# Designing a minibinder against a Bacillales nitroreductase

A tyrosine flanked by two lysines gave this site its most distinctive feature, an aromatic ring with positive charge on either side. It belonged to a nitroreductase family protein from Bacillales, the target of a 71-residue minibinder. All structures and binding effects described here were computed, and none was measured.

Target sequence, possibly one domain of the protein: VKSKAALLPEAYNQKQIVESSAVVAILGDLKANENGEEVYAELASQGYITDEIKQTLLSQINGAYQSEQFARDSAFLNASLAAMQLMIAAKAKGYDTCAIGGFNKEQFQKQFDISERYVPVMLISIGKALKPAHQSNRLSLSKVSTWL

Starting binder: VERVRFRVFLSDADSPNAFDERELADLRRILEVARIAASPGAVSPQAVRRAAERVLELRAEHDRDERRRRQ

Predicted complex (target, then binder):
Amino acid sequence: VKSKAALLPEAYNQKQIVESSAVVAILGDLKANENGEEVYAELASQGYITDEIKQTLLSQINGAYQSEQFARDSAFLNASLAAMQLMIAAKAKGYDTCAIGGFNKEQFQKQFDISERYVPVMLISIGKALKPAHQSNRLSLSKVSTWL
Amino acid sequence: VERVRFRVFLSDADSPNAFDERELADLRRILEVARIAASPGAVSPQAVRRAAERVLELRAEHDRDERRRRQ
Repeated sequence: VKSKAALLPEAYNQKQIVESSAVVAILGDLKANENGEEVYAELASQGYITDEIKQTLLSQINGAYQSEQFARDSAFLNASLAAMQLMIAAKAKGYDTCAIGGFNKEQFQKQFDISERYVPVMLISIGKALKPAHQSNRLSLSKVSTWL
Repeated sequence: VERVRFRVFLSDADSPNAFDERELADLRRILEVARIAASPGAVSPQAVRRAAERVLELRAEHDRDERRRRQ
């Protein structure tokens, strides 16, 4: 746990951070494949997969993560899914949140000693009564969807 | 396979915005929902169902708290 006050450099959205009770940084794992040994071993020990299937899964995920582009795309995808779910769960319990994606990620990584294995994807401010977001315009659904 | 990490930054304890122990417990449960959504297979039907169940539990607790506050 780190003090929120450390997030007040100009490169972060200071207004939303000052008014919040907490900020959660969501980091994408560029080497999520390295967690696979434990996860697939547990599945095998419970009988959900064979040892042969375990080794195939490990080979596949390790191979996919050899691509820097795949690893980075996956880190952002997975962190964004977690971020959206975090905000929905917070709202259900009566909290307000604001997602902050426009911050200096390299500066954040250096400042908080975050391993290069992880990419800081999103900051989520959380509080009991945050100010409303700035109004924005949206295209109609018909302009952004195709129904076949 | 775990695919994300969280770093939590809290207001100083003497801040008027600081979370108390109950609110910190809420935050931990909110993070657990987010963790489920980022699990291996990301959007598997089982992971989505578990996340939804936890959100509904949080909402039910909130509604009960609101009823008590109004009594």

The tyrosine was target Y95, and the lysines were target K93 and K128. The binder's first helix lay across this patch and the target helix bearing A82, L86 and A89, with its second helix alongside. Its strand paired with the target strand from V23 to L27. Each variant was made from the running best, initially the starting binder, and compared with it.

## The strand and the polar rim

R5E with E23D was predicted to be harmless. On the binder's strand, E5 removed a positive charge near target R117 and kept the contacts with target L27 and Y118. In the first helix, D23 preserved the salt bridge to target K128. Relieving the apparent repulsion brought no net gain, and the running best stood.

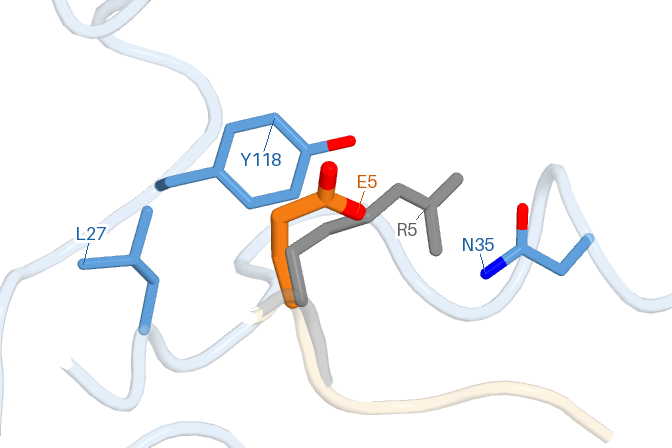
R5E, with the old side chain gray, the new one orange, and target L27, N35 and Y118 blue. Only one of the repeated predictions is pictured each time, with dashes for its possible hydrogen bonds; only those that persist from model to model count as bonds in the text.

V1S, N17I, D26E and E61G together left predicted stability about unchanged. The binder's tip let go of target N35, G36, V39 and Y40, while binder positions 26 and 61 both lost hold of target K93. In the loop, I17 gained packing against target E19 and S20. The lost contacts were either inexpensive or offset.

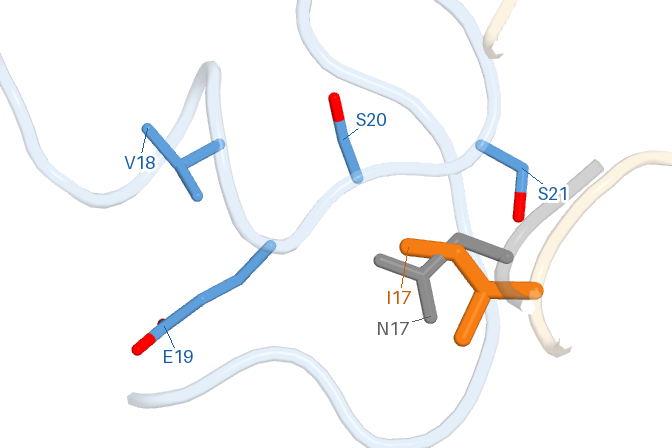
N17I beside target V18, E19, S20 and S21.

Pairing V1G with R7K was also predicted to be harmless. Glycine gave up nearly all the packing at the binder's tip, again suggesting that it mattered little. On the strand, K7 retained the backbone hydrogen bond to target A25 while its side chain shifted from target L27 to I114.

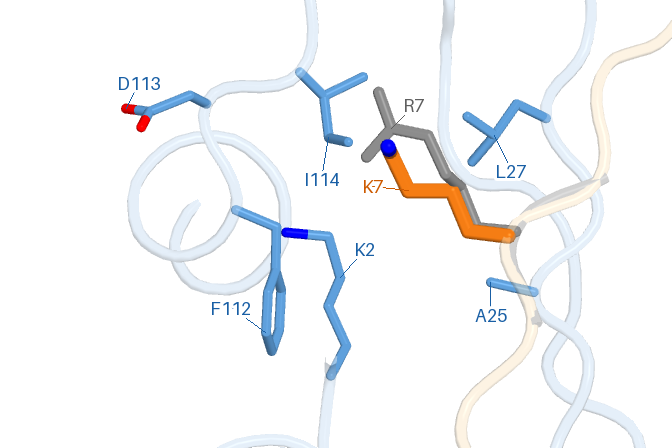
R7K among target A25, L27 and I114.

The combination of R7K, L10K, D26E and L31Y was predicted to destabilize the complex. The first and third edits had appeared in harmless variants, which pointed toward the others. Binder K10 kept the leucine's contacts, but Y31, in the first helix, lost target V24 and only grazed L86. A bulky ring with a hydroxyl may have fitted this nonpolar patch poorly.

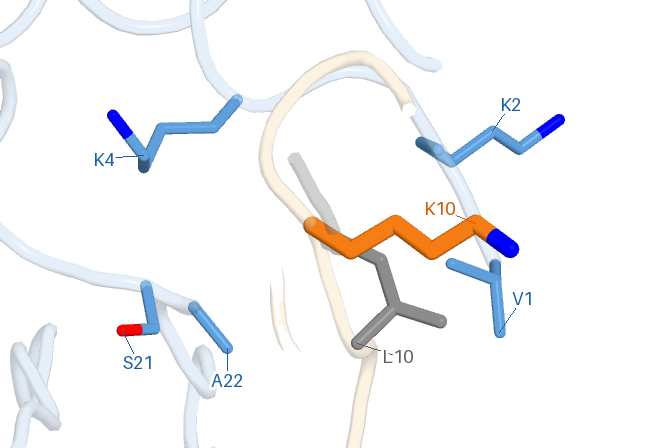
L10K near target V1, K2 and K4.

D12E with E23N made no appreciable predicted difference. Binder E12 lost the loop's hydrogen bond to target S3, and N23 exchanged the salt bridge with target K128 for a hydrogen bond to Y95. That salt bridge seemed dispensable, as ion pairs exposed to water often are.

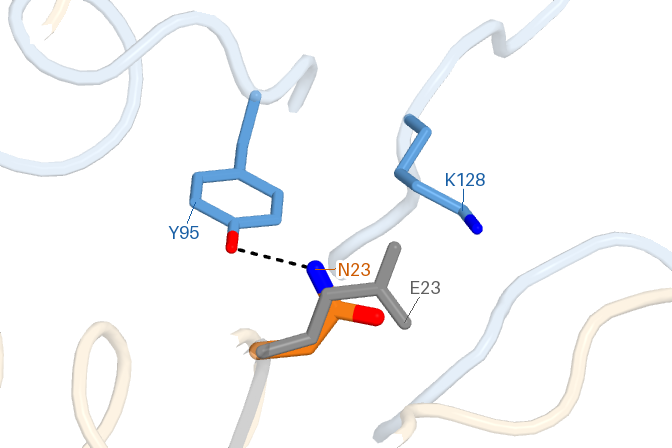
E23N beside target Y95 and K128.

## The start of the strand and the loop between the helices

E2D, V4A, E23T and V43I were predicted to be harmful as a group. Binder V4 had packed against target N78, A79 and A82, where the smaller alanine made only faint contact. Binder I43 lost target L81, T23 lost K128, and D2 kept its backbone bond to N35. Reduced nonpolar packing was a plausible cause.

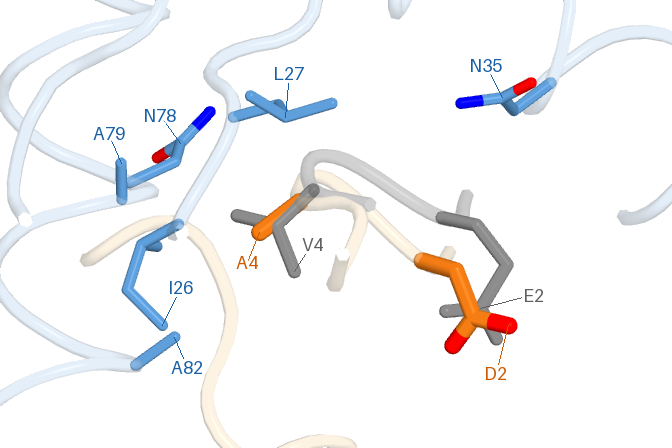
V4A and E2D with target N35, N78, A79 and A82.

R3A with A37M was predicted to stabilize the complex, and this variant became the running best. Binder A3 gave up contact with target A32 and a hydrogen bond to Y65, but kept its backbone pairing with D29. Just past the first helix, M37 added a backbone hydrogen bond to target Q85, and binder P40 settled against target L77. The loop may have seated better, though neither edit was tested alone.

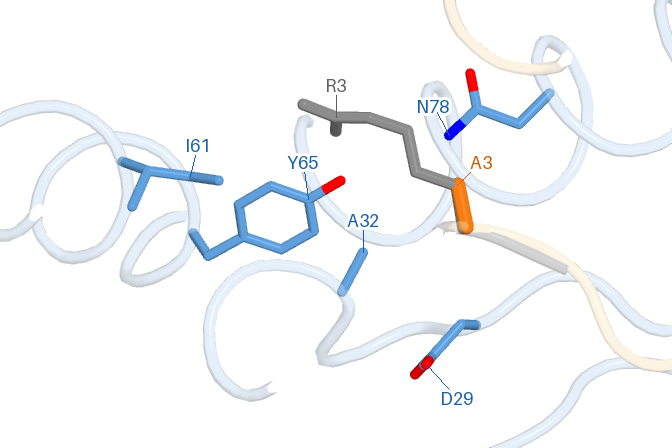
R3A among target D29, A32, Y65 and N78.

A large predicted destabilization followed from A3L, R5W, R7V and D12E. The strand's backbone bonds survived, but binder W5 lacked the hydrogen bond to target Y118 that arginine made in the running best, and binder P40 left target L77. Neither L3 nor W5 found a new partner for its nonpolar surface. These modest contact changes did not explain so large a loss.

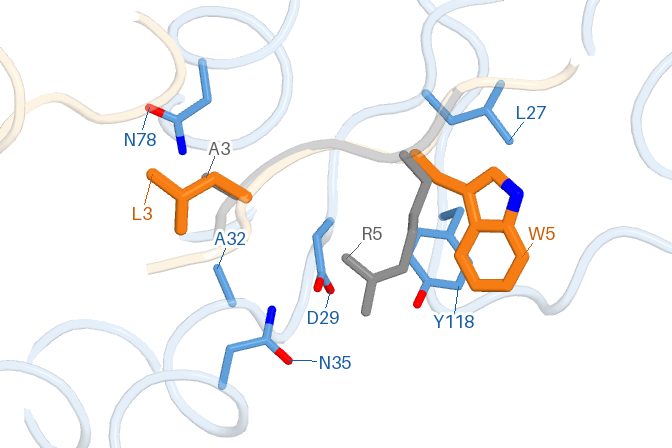
R5W and A3L with target L27, D29, N78 and Y118.

## The end of the strand and the two helices

L10Y, I30L, V33Y and D65Y were together predicted to be harmful. Binder Y10 reached target A22, but its neighbor F9 lost packing against target V23. In the first helix, L30 lost target L86 and Y33 left A89, while the edit in the second helix removed a salt bridge to target K93. The bulky rings may have kept the surfaces from meeting closely.

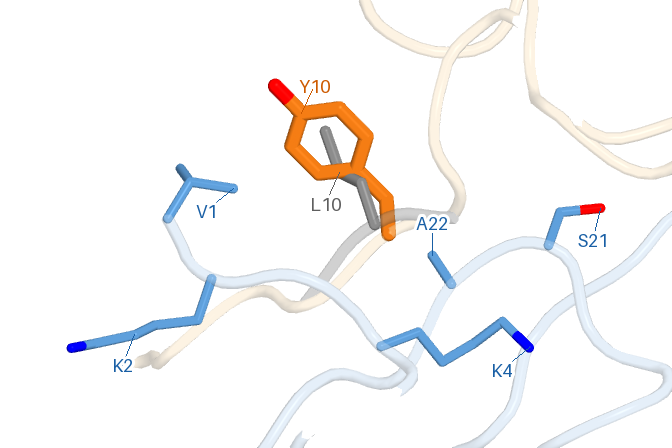
L10Y near target V1, K2, K4 and A22.

The variant with R7Q, D12S, A51T and L58M was predicted to destabilize the complex greatly. Binder Q7 kept its strand pairing, and position 12 had no steady contact before or after. The clearer change lay in the second helix, where M58 lost the leucine's packing on target A89 and K93, and binder V55 lost target I88 and A89. That helix appeared to have loosened.

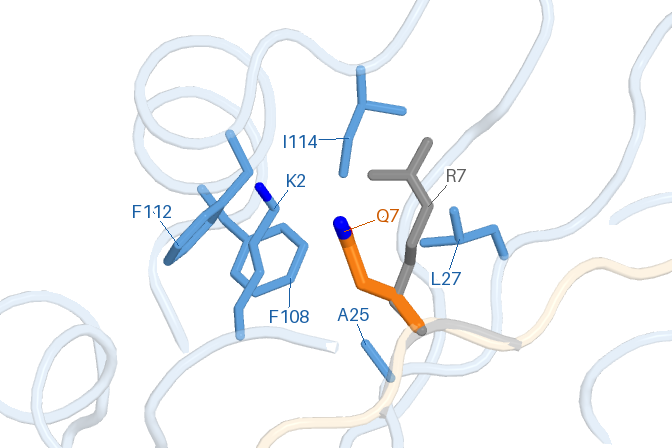
R7Q among target K2, A25, L27 and F112.

A3R, L10A, I36V and A38G proved harmful in the prediction. The restored binder arginine regained target A32, but A10 stopped packing on target V1. Binder V36 and G38 shed faint contacts with target Q85, while binder F9 lost packing on target V23 and binder P40 lost L77. Trimming several side chains probably left a looser fit.

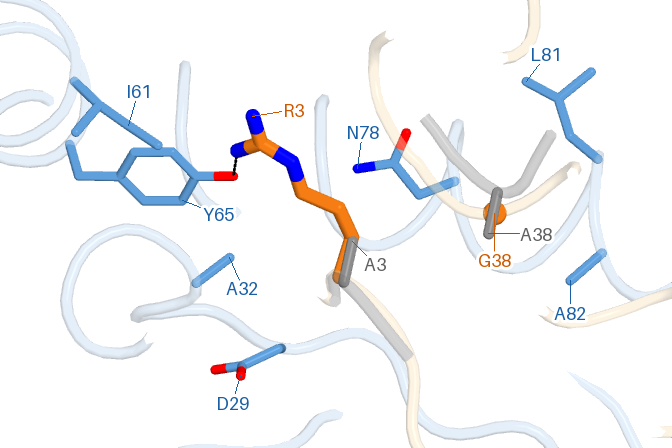
A3R and A38G with target D29, A32, N78 and A82.

N17M, R29Q, R59L and H62M were predicted to be very harmful. Binder M17 packed much as I17 had in a harmless variant, and Q29 gained a hydrogen bond to target K93. In the second helix, however, M62 lost the histidine's bond to the backbone of target K93, L59 moved from target A92 to I88, and V55 lost its packing. Methionine cannot replace histidine's side-chain hydrogen bond, and the helix may have shifted as a result.

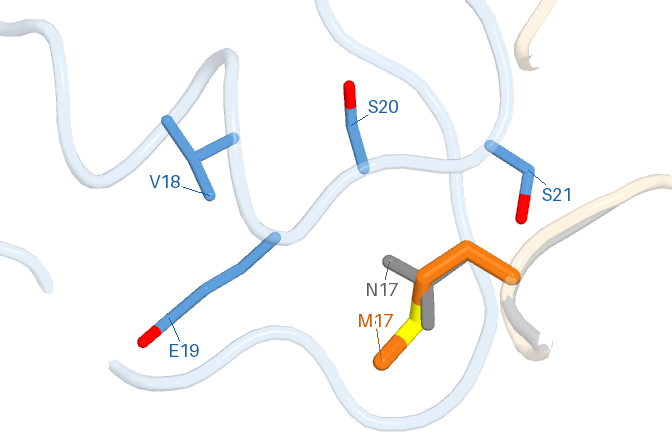
N17M beside target V18, E19, S20 and S21.

## The face of the target helix and its borders

E2D, I30M, P40V and R59K were predicted to be helpful, and all were carried into the new running best. Binder M30 packed on target A89, A90 and Y95 while releasing L86, and binder A34 regained target A82. Binder V40 kept target L77 and added a backbone hydrogen bond to N78, possibly because valine has the backbone NH that proline lacks. Binder D2 and K59 kept their predecessors' contacts. No single edit could be credited.

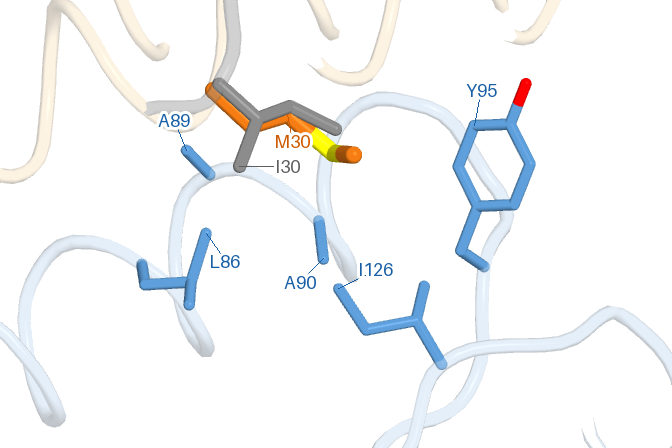
I30M against target L86, A89, A90 and Y95.

With N17D, L31Q, M37L and A38L, the complex was predicted to be far less stable. Binder D17 lost the bond to the backbone of target V18, and L37 lost the one to Q85, although L38 packed on A82. Binder Q31 lost target V24 and scarcely reached L86. Like tyrosine before it, glutamine seemed a poor match for that nonpolar patch.

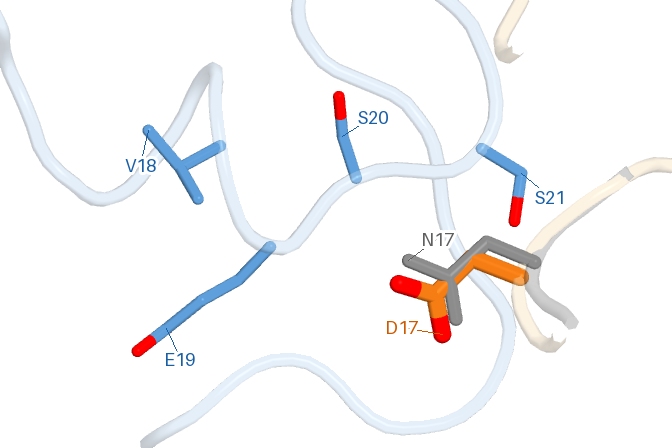
N17D beside target V18, E19, S20 and S21.

V33A with L58V was predicted to be strongly destabilizing. Both edits shortened side chains that had packed on target A89, one from each binder helix, and both contacts disappeared. Binder A34 and M37 also lost their backbone bonds to target Q85. An alanine leaves room on a helix surface, and the smaller binder residues apparently could not fill it.

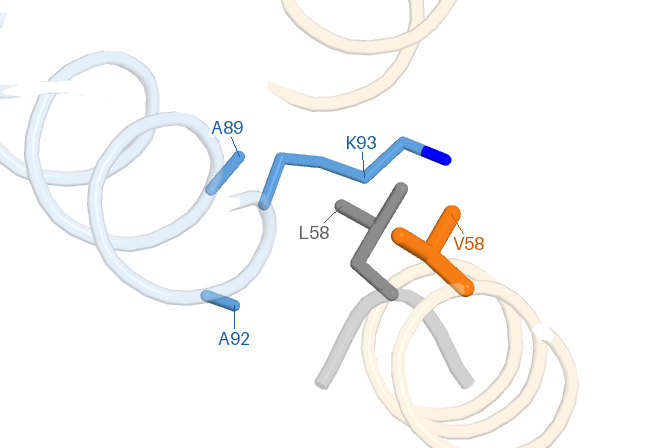
L58V facing target A89, A92 and K93.

L10R, A34L, L58I and E61R also brought large predicted harm. Binder R10 lost packing on target V1 and its backbone bond to K2. Binder L34 lost target A82 and its bond to Q85, suggesting crowding. Neither I58 nor R61 held the target, and the latter replaced an acid beside target K93 with a like charge. Isoleucine matches leucine in size, so shape may have mattered at binder position 58.

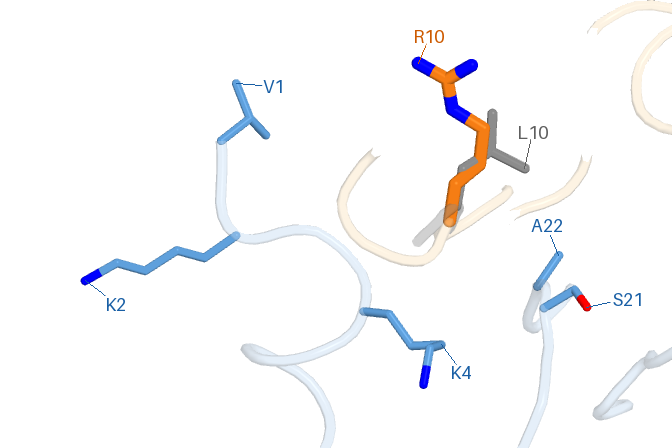
L10R near target V1, K2 and K4.

L27Q and L31G, both in the first helix, were predicted to destabilize the complex severely. Binder L27 had only brushed target A22, V24 and I126, and glutamine touched less still. Binder G31 gave up the packing on target V24 and L86, and contacts with target A89 and Q85 vanished farther along. Glycine could both leave a cavity and weaken the helix.

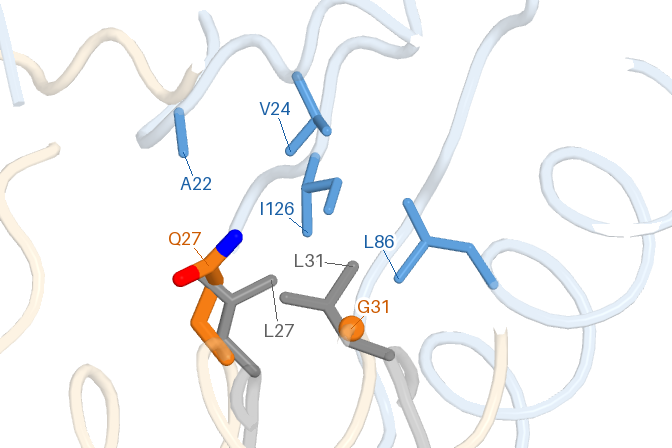
L31G and L27Q with target A22, V24, L86 and I126.

R7V, E23D, M30I and V33T were predicted to be harmful together. Binder V7 lost the arginine's hydrogen bond to the backbone of target F112, while D23 kept its salt bridge. Restoring binder I30 recovered target L86, but binder A34 lost target A82. Binder T33 still touched target A89, though with a hydroxyl less suited to a methyl group. The cost could not be assigned to one edit.

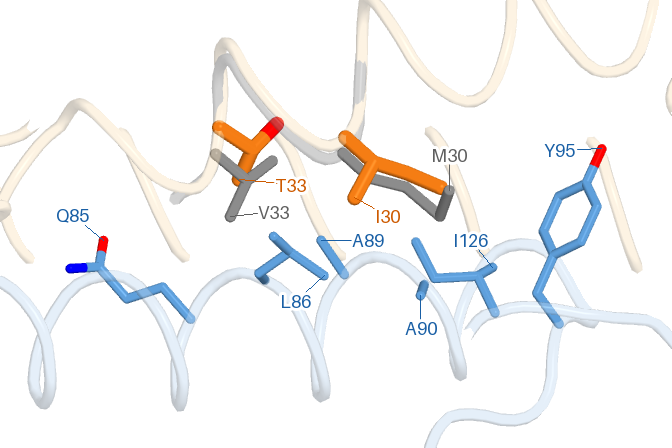
M30I and V33T against target L86, A89, A90 and Y95.

The prediction for R7Q, S11H, D12E and V33L was destabilization. Binder Q7 lost the bond to target F112, H11 lost the serine's side-chain bonds to the backbone of target S20 and S21, and E12 lost S3. Binder L33 moved from target A89 to Q85, and the backbone bonds to Q85 disappeared. Compact side chains seemed to suit binder positions 11 and 33 better.

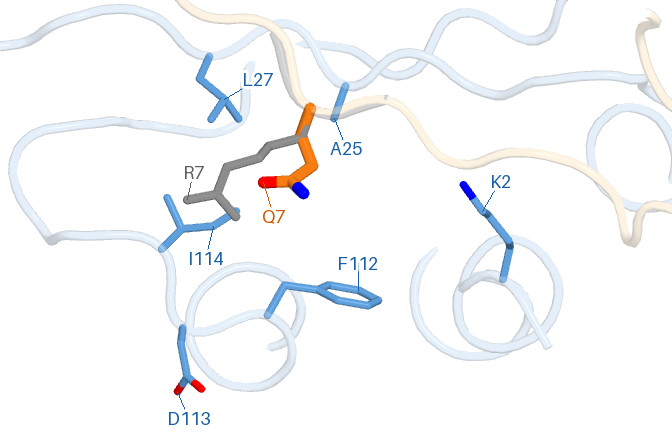
R7Q among target A25, L27, F112 and I114.

## What the target asks of a binder

The overall best carried E2D, R3A, I30M, A37M, P40V and R59K. It was predicted to bind far better than the starting binder, with a confidently modelled interface.

Final binder: VDAVRFRVFLSDADSPNAFDERELADLRRMLEVARIMASVGAVSPQAVRRAAERVLELKAEHDRDERRRRQ

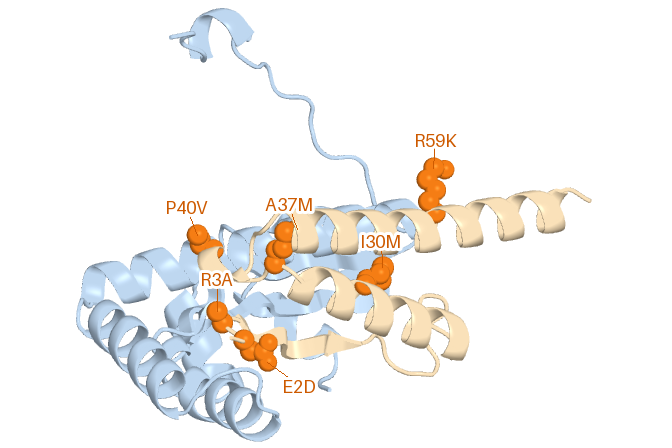
The final complex, with the target pale blue, the binder pale orange, and side chains that differ from the start as orange spheres.

Because edits always came in groups, preferences at single positions remained inferences. The predictions favored a strand paired with target V23, A25, L27 and D29, with alanine at binder position 3, valine at 4, arginine or lysine at 7, leucine at 10 and serine at 11. Binder F6 and F9, never edited, supplied aromatic packing, the first on target V24 and I26 and the second on L7, F108 and F112.

Along the target helix, the predictions favored closely fitted nonpolar side chains: binder L31 on target V24 and L86, binder M30, V33 and L58 around target A89, and a small binder A34 beside target A82. Binder M37 and V40 accompanied backbone bonds to target Q85 and N78, and binder H62 bonded to the backbone of target K93.

The binder's tip and the salt bridge to target K128 tolerated change. The predictions argued against reversing the acidic charge near target K93 and, most consistently, against shrinking, enlarging or adding polarity to the side chains at binder positions 10, 31 and 33, or reshaping the leucine at 58.